Interviewer: The site on GrdX from Dethiosulfovibrio mixes hydrophobic side chains with acids and bases. How can a minibinder cover the former while satisfying the charges?

The target is: MIVVTNNEKTRDSLPMAQWVDGTALDVLDEVESMLRTGYGLVSAPLSANNRLNRSPYRSIILGKQGTWSGDDLELVDKARAFLKSQRIVQDSSADVDYRWIDADLAKTAWDEGMKLGLQRRDPKGAPHE

The starting binder is: SAATRREIAGYIDKLERFLSRLADFLEAGGSDDAPFSEDEYEAIIAHLMERIATLIEEELADQ

Predicted complex (target, then binder):
Amino acid sequence: MIVVTNNEKTRDSLPMAQWVDGTALDVLDEVESMLRTGYGLVSAPLSANNRLNRSPYRSIILGKQGTWSGDDLELVDKARAFLKSQRIVQDSSADVDYRWIDADLAKTAWDEGMKLGLQRRDPKGAPHE
Amino acid sequence: SAATRREIAGYIDKLERFLSRLADFLEAGGSDDAPFSEDEYEAIIAHLMERIATLIEEELADQ
Repeated sequence: MIVVTNNEKTRDSLPMAQWVDGTALDVLDEVESMLRTGYGLVSAPLSANNRLNRSPYRSIILGKQGTWSGDDLELVDKARAFLKSQRIVQDSSADVDYRWIDADLAKTAWDEGMKLGLQRRDPKGAPHE
Repeated sequence: SAATRREIAGYIDKLERFLSRLADFLEAGGSDDAPFSEDEYEAIIAHLMERIATLIEEELADQ
């Protein structure tokens, strides 16, 4: 599993991250790109569809499923359209809290995905990229 | 376990802080200058409550 994130707190708190130096929309663009190479959403709809509508942060967890799914791409398209309709908060005293809650949501989803994802991946932790 | 109880206490502290902020937000009439919308406050509070409930269930199951 890997987390695609623009949140430094998430990146630093989880063992495998794809860093996105950009906006929440840039995170969704990176997620779409990775889905097209064979990743799948670990639990849909995770950070991409939470009710933290104005948060500048997104952390989205992917697992390598062997095949991509049109349903996963549709979820990302819906999340992108929703984010474009929102006014993202910038330069706010709430920024620390947005970072914290985004990272905590990601950690929660990561822990659940590990319970499910490891059961379907390499049995011994064999090397993969 | 002691680690689980500390984690529960941390989530309870966060919940108290966000509930206080929500109370202030509602008293002020939902100002556009608030750091979070009512919907965002509700989502954060719901997550914290769910985490607390899950951790309590895990702690009770360990007994």

Designer: Each variant is compared with the template, the best design so far. All structures and binding effects here are computed, not measured.

Interviewer: Binder Glu40 touches target Leu52, pairs with Arg54 and hydrogen-bonds to Tyr98. The binder's Arg51 meets target Thr108. Would Glu40→Asp/Arg51→Gln bind less well?

Designer: No, about as well, by prediction. Asp40 reaches target Leu52 and Asn53 instead, and Gln51 only grazes the target. New bonds from the binder's loop backbone to target Arg54 may compensate.

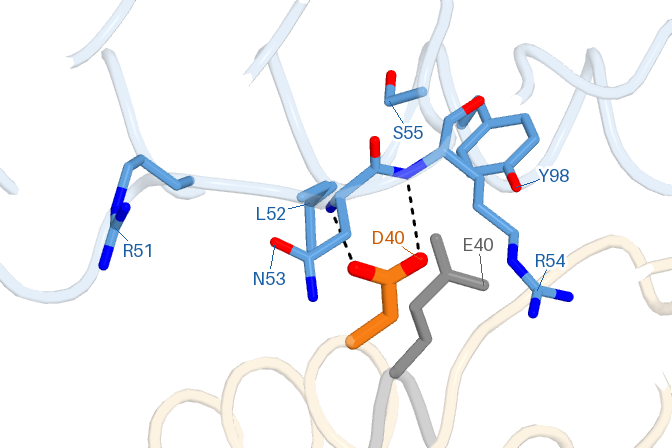
Glu40→Asp near target Leu52, Asn53 and Arg54, with the old side chain gray, the new one orange and the target blue. Throughout, dashed lines are the polar contacts of just the one model drawn; the discussion ignores those that don't recur across predictions.

Interviewer: Binder Ser37 brushes target Arg54. Does Ser37→Ala/Glu40→Ile improve binding?

Designer: No, predicted binding stays about the same. Ala37 loses touch, the binder repositions, and Ile40 lies against target Asp97 and Tyr98, perhaps trading polar bonds for packing.

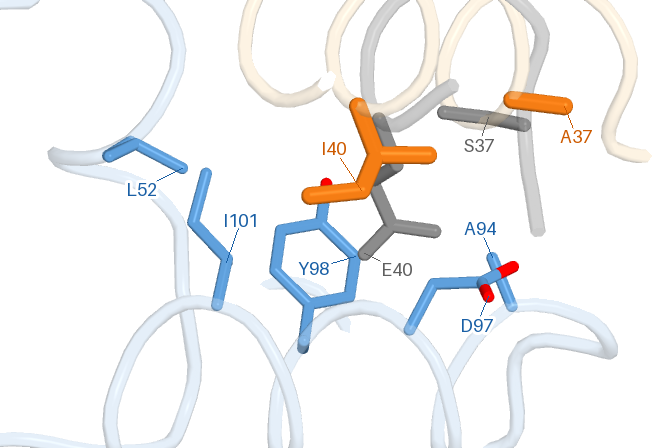
Ser37→Ala/Glu40→Ile near target Asp97 and Tyr98, with the old binder laid onto the new pose.

Interviewer: Loop residue Phe36 rests on target Ala94, Asp97 and Tyr98, while Ala46 in the second helix has no partner. Is Phe36→Leu/Ala46→Asp better, worse or the same?

Designer: Better, as modelled, and it becomes the template. Leu36 retains Asp97 and Tyr98, and Asp46 forms a salt bridge with target Arg51. That charge pairing plausibly helps, but neither substitution appears alone.

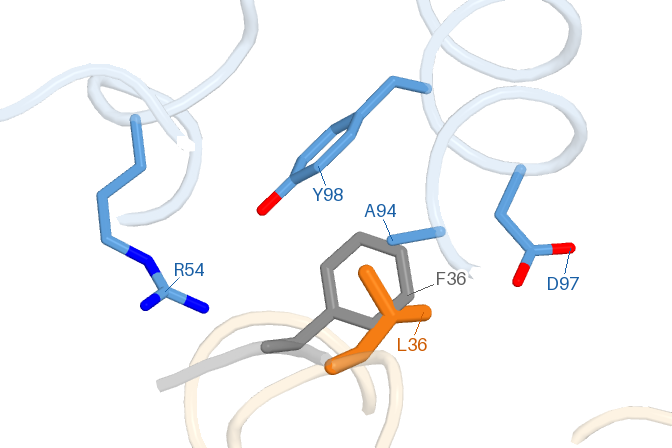
Phe36→Leu beside target Ala94, Asp97 and Tyr98.

Interviewer: Tyr11, in the first helix, leans on target Asp104 and hydrogen-bonds to it. Does Tyr11→Val enhance binding?

Designer: No, it is predicted to reduce binding. Val11 makes no lasting contact, probably because it lacks both tyrosine's reach and its hydroxyl. New salt bridges elsewhere don't make up the loss.

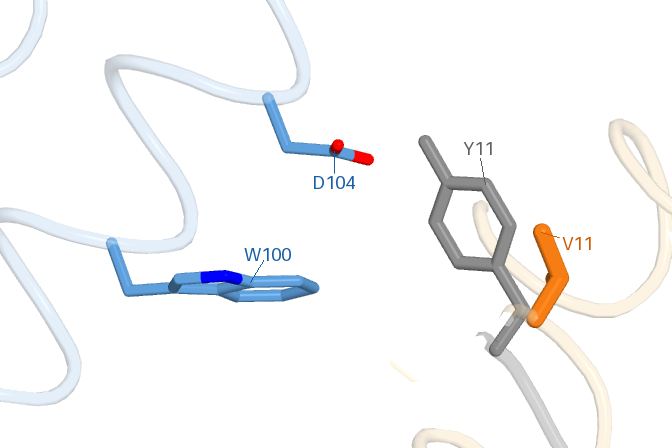
Tyr11→Val near target Trp100 and Asp104.

Interviewer: Binder Arg21 forms a salt bridge with target Asp97. Should I worry that Arg21→Leu might wreck binding?

Designer: No, it seems to leave predicted binding alone. Leu21 gives up the bridge, suggesting that this pairing adds little.

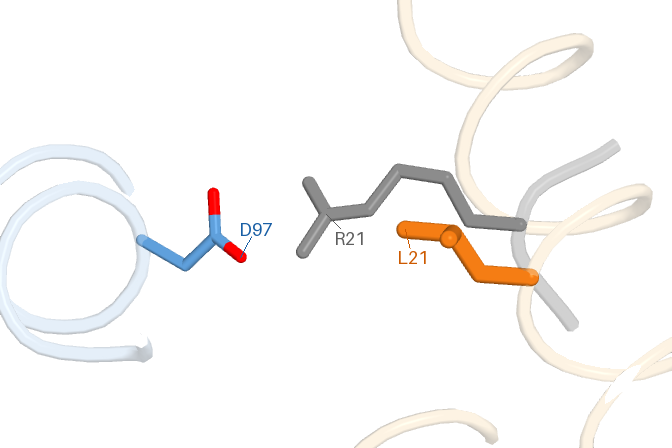
Arg21→Leu near target Asp97.

Interviewer: Tyr41, in the second helix, has no stable target contact. With Tyr41→Phe, would binding suffer?

Designer: No, computed binding actually improves, making this the template. Phe41 also stays clear of the target, so contacts don't explain the gain from removing the hydroxyl.

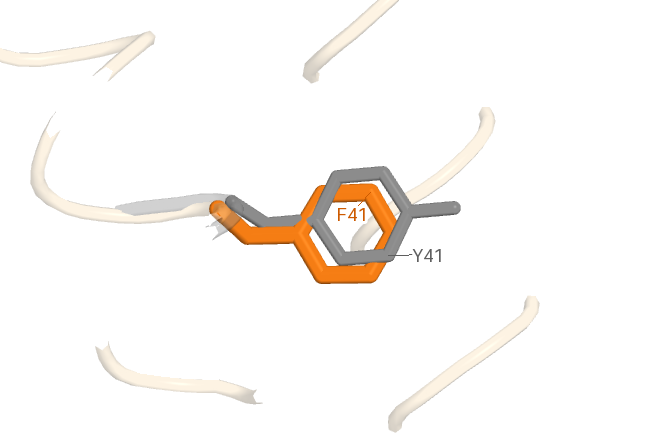
Tyr41→Phe, with no target residue close enough to draw.

Interviewer: Binder Glu42 now just grazes target Arg51. Would Glu42→Arg bind less well?

Designer: No, it is expected to bind about as well. Arg42 is equally marginal, which may be why charge reversal is tolerated, and binder Asp39 picks up a salt bridge to that target arginine.

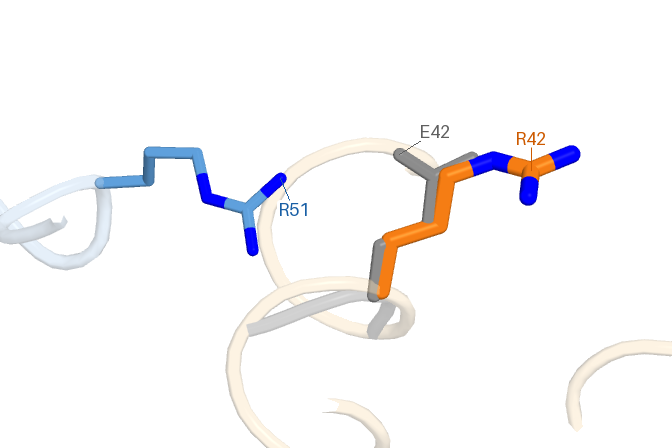
Glu42→Arg near target Arg51.

Interviewer: Binder Ala43 nestles against target Arg51 and Leu52. Does Ala43→Asn help?

Designer: No, the model has it binding worse. Asn43 hydrogen-bonds to target Arg51, backbone included, but loses alanine's packing. This close approach seems to suit a small nonpolar group.

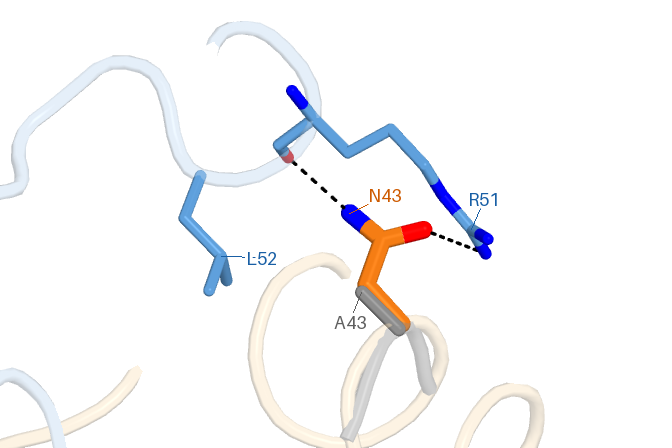
Ala43→Asn beside target Arg51 and Leu52.

Interviewer: Binder Glu40 still engages target Leu52, Arg54 and Tyr98, and Glu42 skims target Arg51. How does Glu40→Leu/Glu42→Tyr compare?

Designer: Far worse, by prediction. Leu40 moves to target Ala94, Asp97 and Tyr98, Tyr42 lies against target Arg51, and the binder's Pro35 and Leu36 lose contacts. Disturbing that loop may be costly. Losing glutamate is an incomplete explanation, since earlier variants tolerate Asp40 and Ile40, and the two substitutions can't be separated.

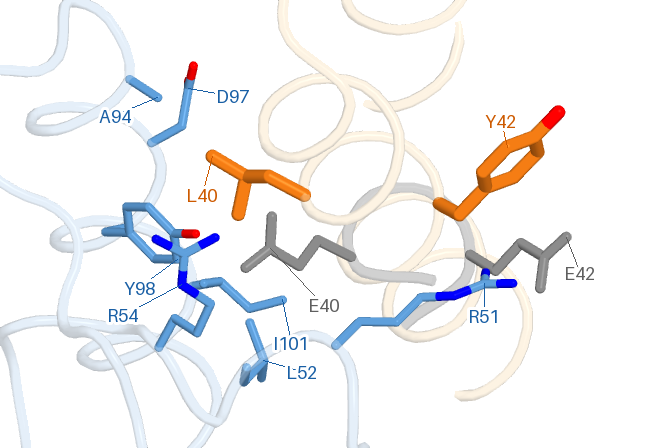
Glu40→Leu/Glu42→Tyr near target Arg51, Arg54 and Tyr98.

Interviewer: In the second helix, Ile44 touches target Ile101 and Glu58 pairs with target Lys115. Does Ile44→Val/Glu58→Pro enhance binding?

Designer: No, it reduces modelled binding. Val44 still meets Ile101, but Pro58 loses the salt bridge and may distort the helix. The smaller valine could also contribute.

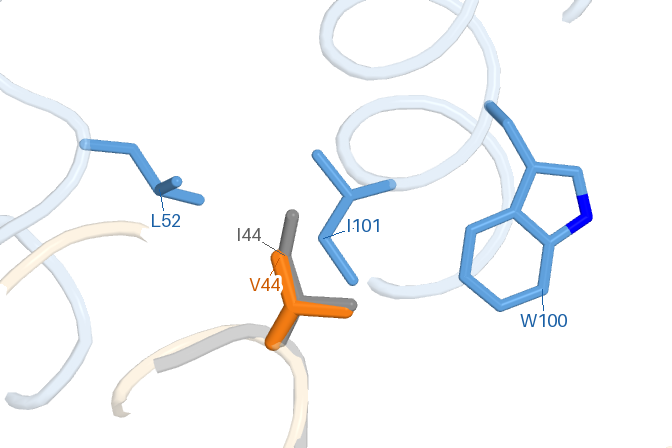
Ile44→Val near target Leu52, Trp100 and Ile101.

Interviewer: Binder Phe18 lies against target Asp97. Is Phe18→Trp cause for worry?

Designer: No, predicted binding hardly moves. Trp18 keeps that contact, so there is apparently room for a larger ring but no reward.

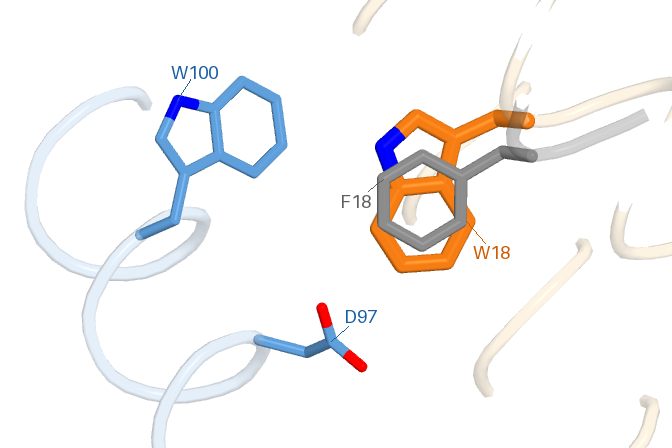
Phe18→Trp near target Asp97 and Trp100.

Interviewer: Neither Ser31 in the loop nor Glu59 in the second helix holds on to the target. Would binding suffer with Ser31→Pro/Glu59→Tyr?

Designer: No, it is predicted to improve, and this becomes the template. Neither new residue engages the target. Proline might stiffen the loop, but that is conjecture, and either substitution could be responsible.

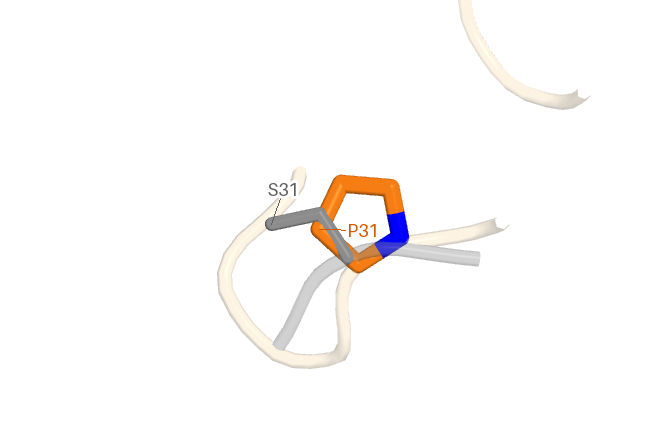
Ser31→Pro, with no target residue close enough to draw.

Interviewer: Ala2 and Glu27, in the first helix, also lack target partners. Would Ala2→Pro/Glu27→Ala bind less well?

Designer: No, about as well in the model. Both positions stay off the interface, presumably leaving it undisturbed.

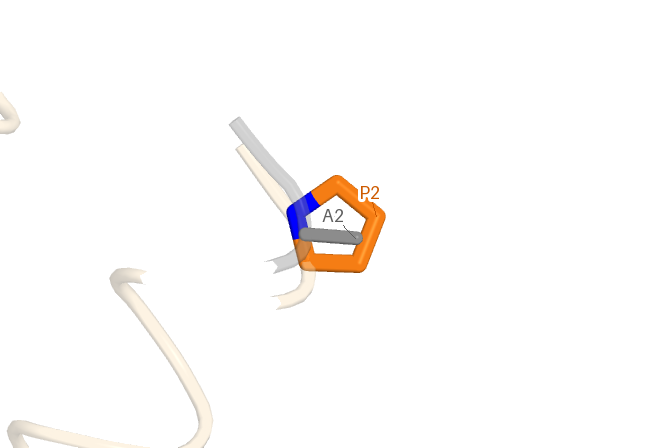
Ala2→Pro, with no target residue close enough to draw.

Interviewer: Back to binder Ile44, against target Ile101. Does Ile44→Tyr improve binding?

Designer: No, predicted binding is far worse. Tyr44 keeps Ile101 and hydrogen-bonds to target Asp104, but the binder is displaced. Its Tyr11, Ala43 and His47 lose packing, and its Glu7 approaches the like-charged target Asp111. The ring is probably too bulky here.

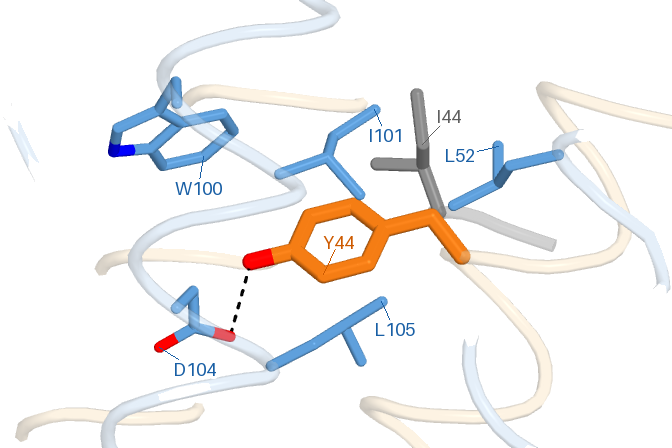
Ile44→Tyr near target Trp100, Ile101 and Asp104.

Interviewer: Binder Ser37 still only brushes target Arg54. Is Ser37→His better, worse or the same?

Designer: About the same, as computed. His37 rests against Arg54, but this extra loop contact seems to add little.

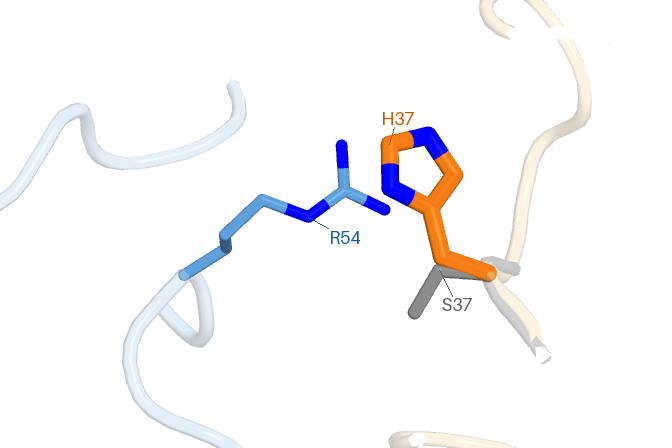
Ser37→His beside target Arg54.

Interviewer: Binder Glu42 grazes target Arg51, and Leu48 sits against target Trp100. Does Glu42→Asp/Leu48→Met enhance binding?

Designer: No, predicted binding is essentially unaltered. Asp42 stays marginal and Met48 keeps Trp100, probably because both preserve the original chemistry. The binder's Arg51 trades a salt bridge with target Asp111 for contact with Thr108.

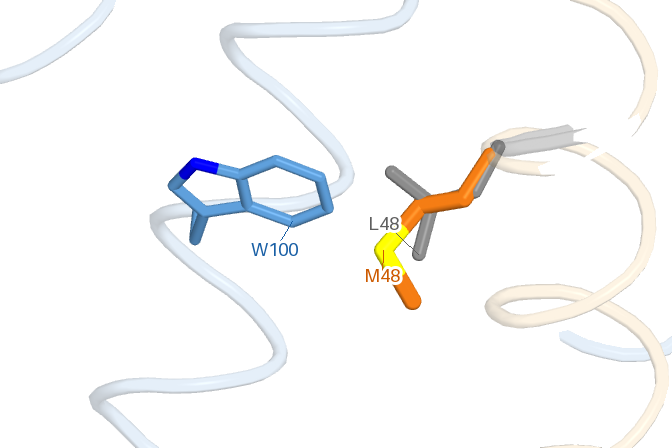
Leu48→Met beside target Trp100.

Interviewer: Which design comes out best overall?

Designer: The one carrying Ser31→Pro/Phe36→Leu/Tyr41→Phe/Ala46→Asp/Glu59→Tyr. It is predicted to bind far better than the start, with a confidently modelled interface.

Its sequence is: SAATRREIAGYIDKLERFLSRLADFLEAGGPDDAPLSEDEFEAIIDHLMERIATLIEEYLADQ

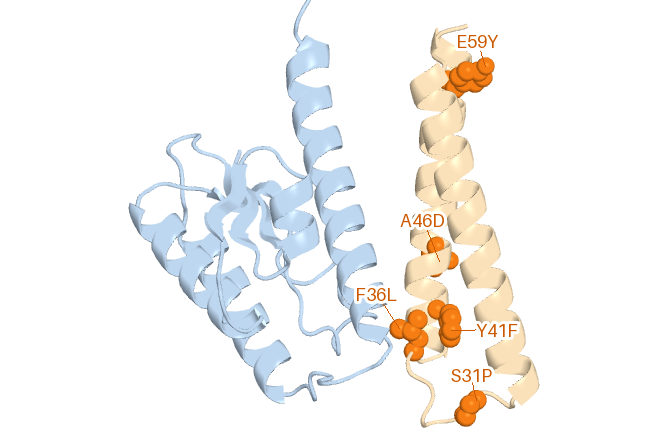
The final complex, with the target pale blue, the binder pale orange and side chains that differ from the start as orange spheres.

Interviewer: So what does this target want from a binder?

Designer: The predictions favor a close nonpolar fit with well-placed polar partners. On the binder, that means small Ala43 against target Arg51 and Leu52, aliphatic Ile44 against Ile101, leucine or methionine at 48 against Trp100, and Leu36 against Tyr98. Binder Tyr11 supplies reach and a hydrogen bond to target Asp104, which His47 also bonds, though His47 is never varied.

The favored design also pairs binder Asp46 with target Arg51, Glu40 with Arg54 and Glu58 with Lys115, although no variant isolates those bridges. Away from the interface, it has Phe41 and the Pro31/Tyr59 combination. Binder positions 18, 21 and 37 look tolerant.

The predictions argue against valine at 11, asparagine at 43, tyrosine at 44, and the combinations Leu40/Tyr42 and Val44/Pro58. Here, a new hydrogen bond does not appear to repay lost packing.